Design review of a minibinder against Leptothrix cholodnii ClpS

The binder, a 64-residue helical miniprotein, covered a mostly helical patch of nonpolar and charged side chains on the ATP-dependent Clp protease adapter protein ClpS from Leptothrix cholodnii. All structures and outcomes were computed predictions, with nothing measured in the lab.

Target sequence: MSDQKPNTPNVPAPPDDGQGAVIAEKQLQRVEPPRVYQVVMLNDDFTPMEFVVMVLQQFFRHDLEAATQIMLKIHHEGRAVCGVYTQDVAATKVEMVQAAARRAGHPLQCTMEVA

Starting binder: LTYDEQMEVLREEMAPIPRRVRRLFKEFLRLGNPGIFRQLIAALREFFAVLARYEAVKRAKAAQ

Computed backbone of the complex, before any changes:
């Protein structure tokens, strides 16, 4: 009886159809923390090491030694986590890295995944 | 020196450093000792210091 959701008559098909702003009604009184994403940089044979280190310093705010260690890890393991952020920030970081790499003519790949 | 001349000098200072970085990287992978790692960091620090000067001159040129 109190399990009904009168604000979302289309919820049976999709609580996710975008009409459910009220899905987050007061009955969900626990606020779930936002999901965090890790931004991951992938190894390639063509991107210069100094460019990778520069990106890690500028966009992920690592100091030179930390950025160099991450660059080594990318080389050794094929990938490394550059940082952990909320979804919007992680997406912005990925976009910035991809744009900078393409402007510089490098095939550097960067992605994000749920941490 | 003109801004273009200053930028040329800085490009010449930067030019050999990437090769040195690649050599030190290969040596570090092979030998792994802390001395080689420090040399790699020093080479990268030198590269970025010269690059920062180059970018400052480039900004000054664009502002005139």

Each variant was made from the current lead, initially the starting binder, and its edits were carried forward only where stated.

1. F28V and I41N changed the binder's F28, which lay against target L72, and I41, which touched target L64, E65 and T68. The pair seemed to diminish predicted affinity. V28 still reached L72, while N41 hydrogen-bonded to T68 but lost L64 and E65. Reduced nonpolar coverage may have outweighed the new bond.

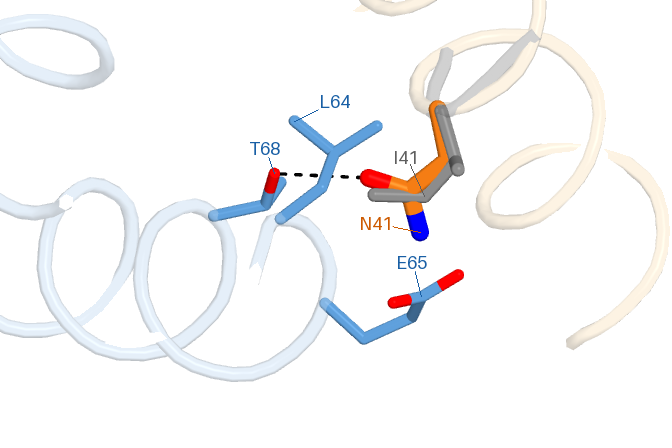
I41N near target L64, E65 and T68 (blue), with the old side chain in gray and the new in orange, and the old binder laid onto the new pose. Each close-up shows one of several predicted models, with close polar atoms joined by dashes; the text goes by what most predictions agree on, which may be fewer bonds.

2. I41H and L44N replaced two second-helix residues that shared target L64 and T68, with L44 also touching target E50. It appeared that they left predicted affinity far lower. No reliable pose emerged, possibly because polar side chains suited the surface around L64 poorly.

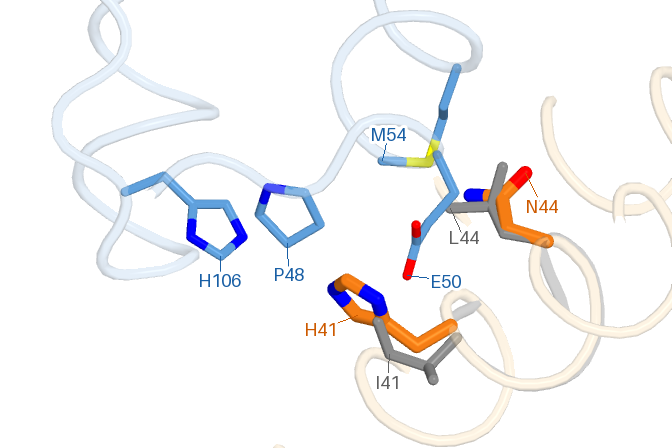
L44N and I41H with target P48, E50, M54 and H106, the old binder overlaid on the new pose.

3. P18S and V21I altered the first helix, where P18 touched target E50 and V21 touched target M49. The computed verdict was stabilizing for binding, and this variant became the current lead. S18 hydrogen-bonded to E50, and I21 rested against the same glutamate. Either the hydroxyl, a donor that proline lacks, or the larger isoleucine could have helped.

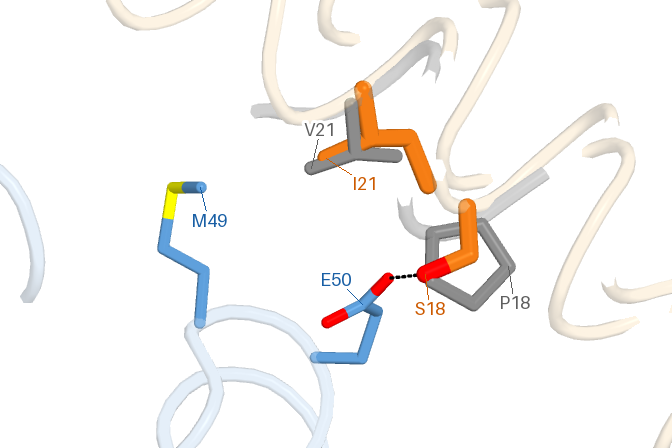
V21I and P18S beside target M49 and E50.

4. K26N changed a lysine with no stable target contact, and L51H a leucine that grazed target M54. The predicted affinity roughly equalled that of the current lead. N26 stayed free and H51 still only grazed M54, suggesting peripheral positions. Elsewhere, binder L40 gained target T68 and binder L29 lost target H75.

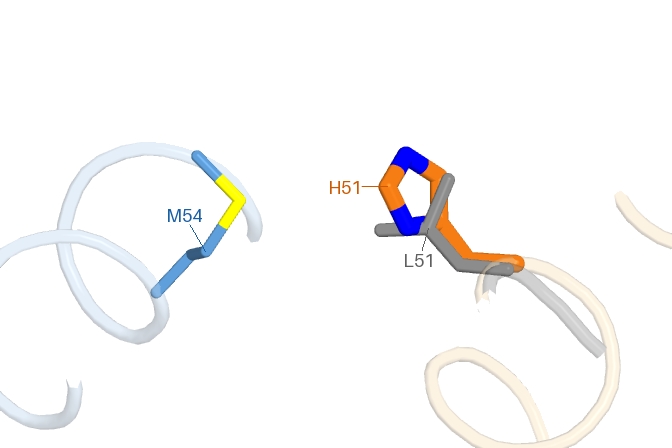
L51H beside target M54.

5. The binder was changed by K26N and L51H again, plus N33D in the loop and K58E in the second helix, where neither old residue had a lasting target contact. A slight predicted enhancement followed, and all four edits entered the current lead. E58 formed a salt bridge with target R103, while D33 found no steady partner. Given variant 4, the charge reversal was a plausible cause, though it was not separated from N33D.

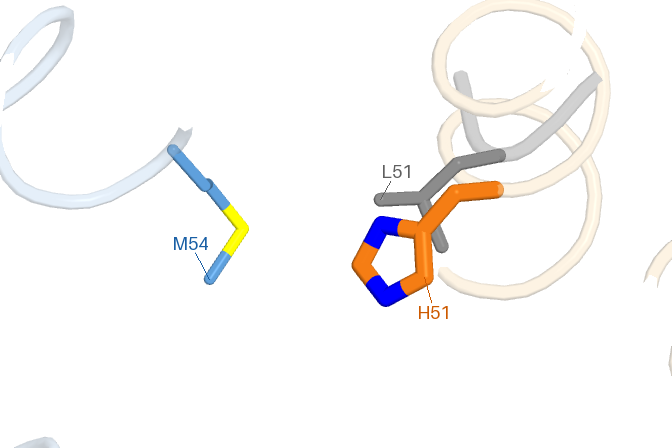
L51H with target M54.

6. R22A and F28Y replaced residues lying against target M49 and L72, respectively. The substitutions were about neutral for predicted affinity. A22 only skimmed M49, Y28 kept L72, and binder R45 gained a salt bridge to target E65. The arginine at 22 may have been dispensable, or its loss offset.

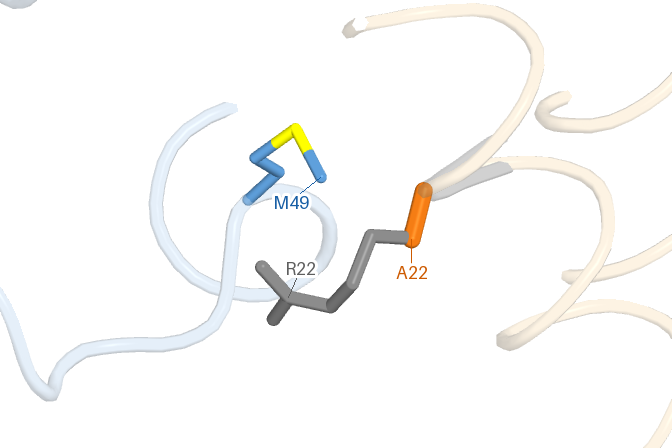
R22A beside target M49.

7. I21R and L44N changed I21, which touched target E50, and L44, which touched target E50, L64 and T68. Together they seemed to diminish predicted affinity sharply. The binder could not be placed with confidence. As in variant 2, losing the nonpolar leucine was a suspect.

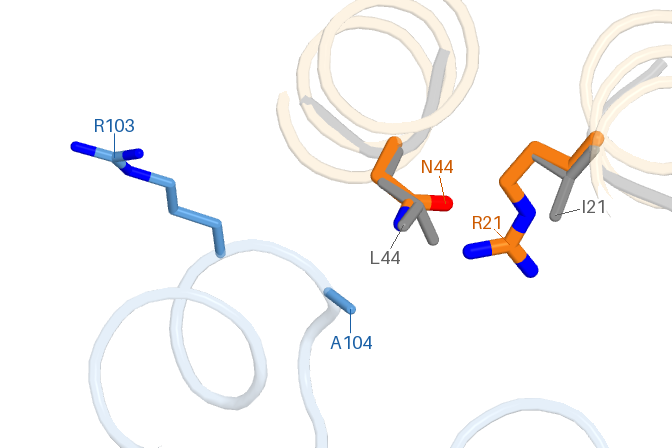
L44N and I21R with target R103 and A104, the old binder overlaid on the new pose.

8. L44M replaced the same leucine, and R45L an arginine resting on target L64. It appeared that they left predicted affinity slightly lower. M44 reached target M49, E50, V53 and L64 but not T68, and binder F48 lost L64. A flexible nonpolar chain probably filled the site adequately, and the small cost could have come from either edit.

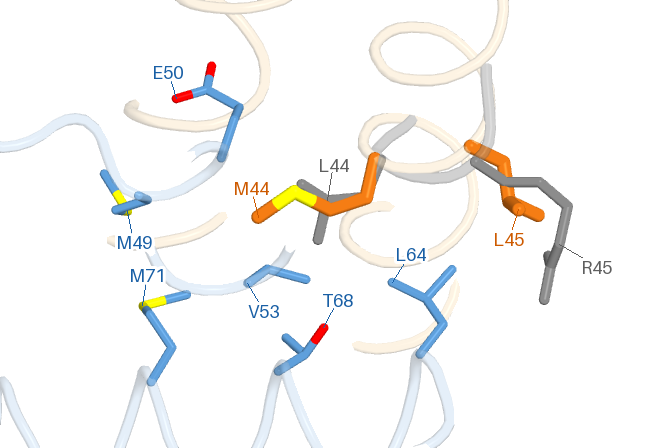
L44M and R45L among target M49, E50, V53, L64, T68 and M71.

9. S18R removed the serine bonded to target E50, and L44T the leucine spanning target E50, L64 and T68. The computed verdict was strongly destabilizing for binding. There was no dependable pose to inspect. Threonine may have been too short and polar, and losing the serine's hydrogen bond may have added to the cost.

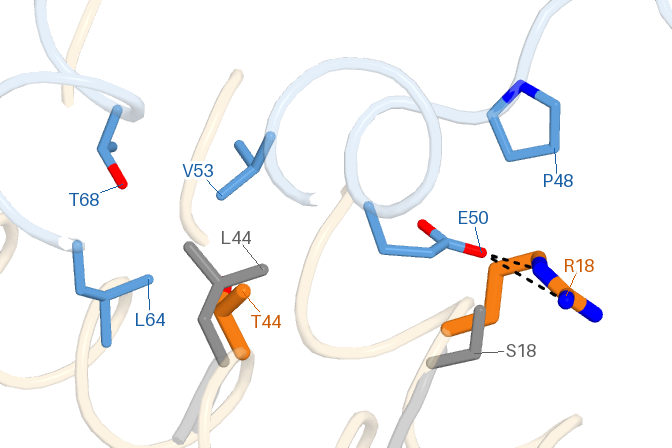
L44T and S18R with target P48, E50, V53, L64 and T68.

10. F25Y and L44Y put tyrosines in place of F25, which touched target M49, M71, L72 and H75, and the leucine over target E50, L64 and T68. The predicted affinity trailed that of the current lead by a wide margin. The pose was uncertain, so crowding or buried hydroxyls remained conjectures.

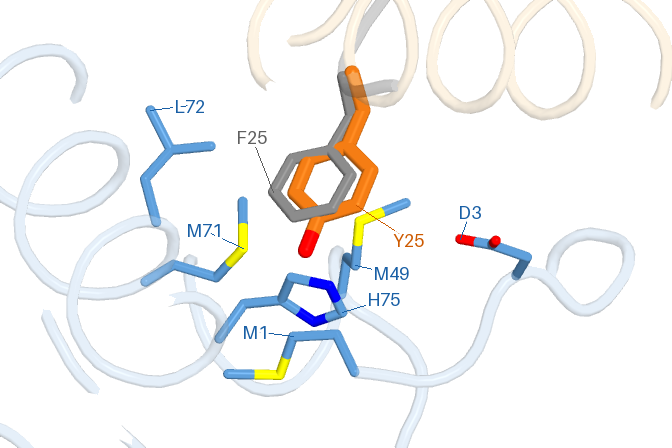
F25Y with target residues including M49, M71, L72 and H75, the old binder overlaid on the new pose.

11. The binder was changed by R22A and F25G, both at residues touching target M49, with F25 also covering M71, L72 and H75. A predicted enhancement followed, and this variant became the current lead. A22 and G25 scarcely met the target, but binder L29 gained target L72, and binder L40 gained target T68 and L72. Removing the ring perhaps let these leucines settle closer. Variant 6, neutral with R22A, pointed toward F25G without isolating it.

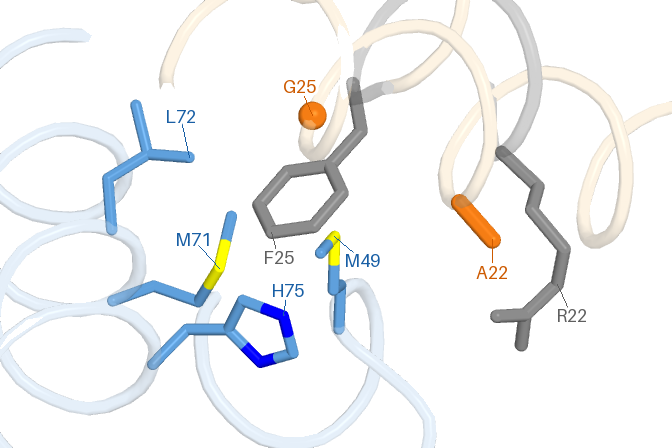
F25G and R22A beside target M49, M71, L72 and H75.

12. I21Y changed a residue now touching target M49 and E50, and R45V one touching target L64. The substitutions greatly reduced predicted affinity. Y21 kept both partners and hydrogen-bonded to E50, but binder S18 lost its own bond there, binder L44 lost target E50 and V53, and V45 hardly reached L64. The bulky tyrosine may have displaced its neighbours.

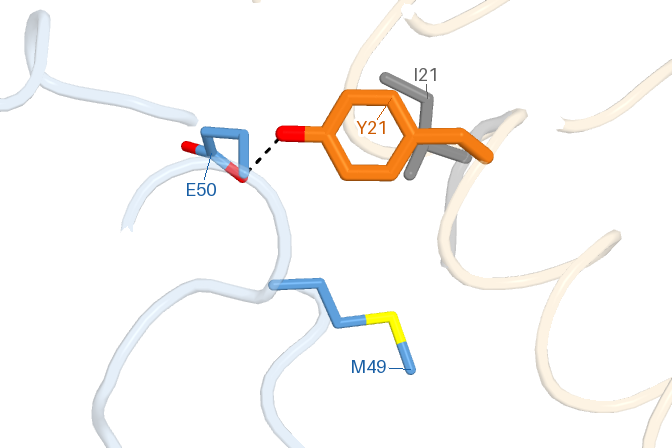
I21Y beside target M49 and E50, the old binder overlaid on the new pose.

13. N26I, L29H, L44F and F47R came together. On the target, N26 had grazed M49, L29 had touched L72, H75 and H76, L44 had covered E50, V53, L64 and T68, and F47 had met E50. The set seemed to diminish predicted affinity severely. I26 had no steady partner, H29 kept only H76, F44 added target M49 and M71, and R47 formed a salt bridge with E50. Binder F37 and L40 also lost target L72, whose uncovering may have outweighed the gains.

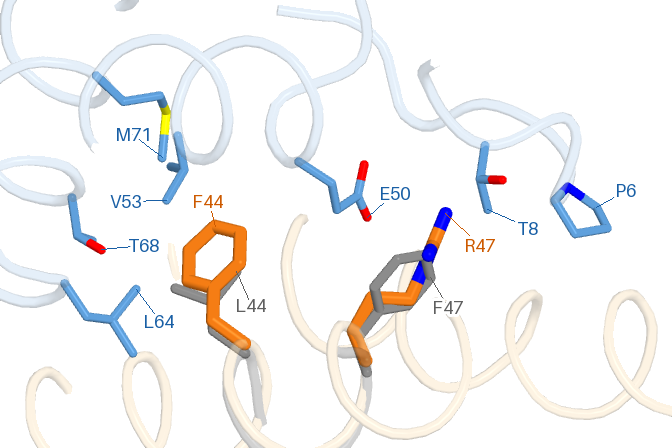
L44F and F47R with target residues including E50, V53, L64, T68 and M71, the old binder overlaid on the new pose.

14. I21N, L40T, I41L and F47N spanned both helices. On the target, I21 had touched M49 and E50, L40 had covered T68 and L72, I41 had met L64, E65 and T68, and F47 had rested on E50. It appeared that the edits left predicted affinity far lower. L41 and N47 kept their partners, but N21 and T40 made only glancing contact, so lost nonpolar packing was a likely cause.

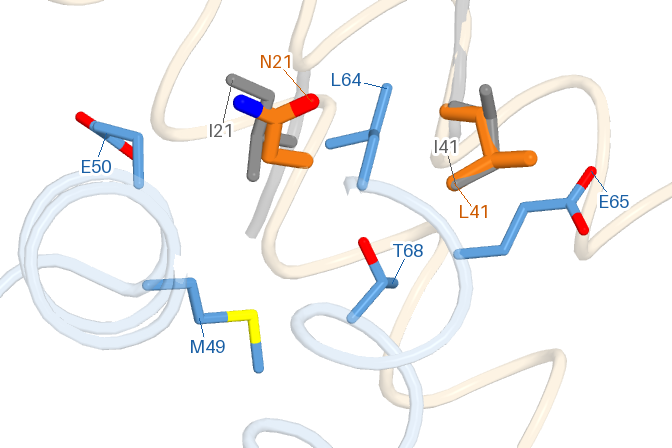
I41L and I21N with target M49, E50, L64, E65 and T68.

Variant 11 was the best overall, predicted to bind far better than the start, with a confidently modelled interface. It carried P18S, V21I, R22A, F25G, K26N, N33D, L51H and K58E.

Final binder: LTYDEQMEVLREEMAPISRRIARLGNEFLRLGDPGIFRQLIAALREFFAVHARYEAVERAKAAQ

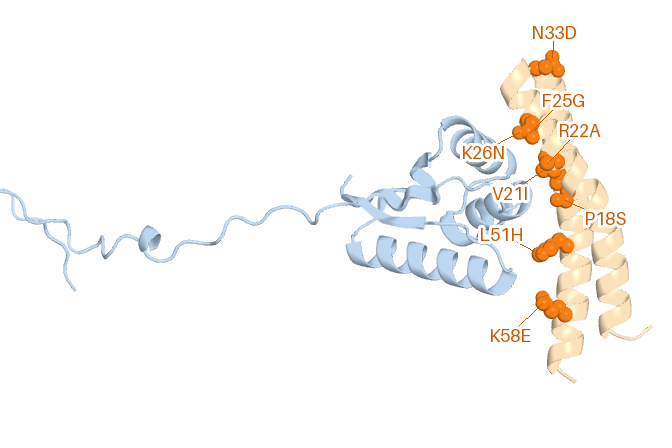
The final complex, with the target pale blue, the binder pale orange and side chains differing from the start as orange spheres.

The predictions favored a nonpolar face on the binder's second helix: F37, L40 and I41 along the target helix from L64 to L72, and L44, F47 and F48 around target E50, V53 and M54, flanked by binder R45 and H51. On the first helix, they favored a small hydrogen-bond donor at 18 facing target E50, isoleucine at 21, small residues at 22 and 25, and F28 and L29 against target L72. They argued against polar or aromatic replacements at binder positions 21 and 44, although these always came with other edits. Leucine remained the preferred residue at 44, and only the methionine variant came close.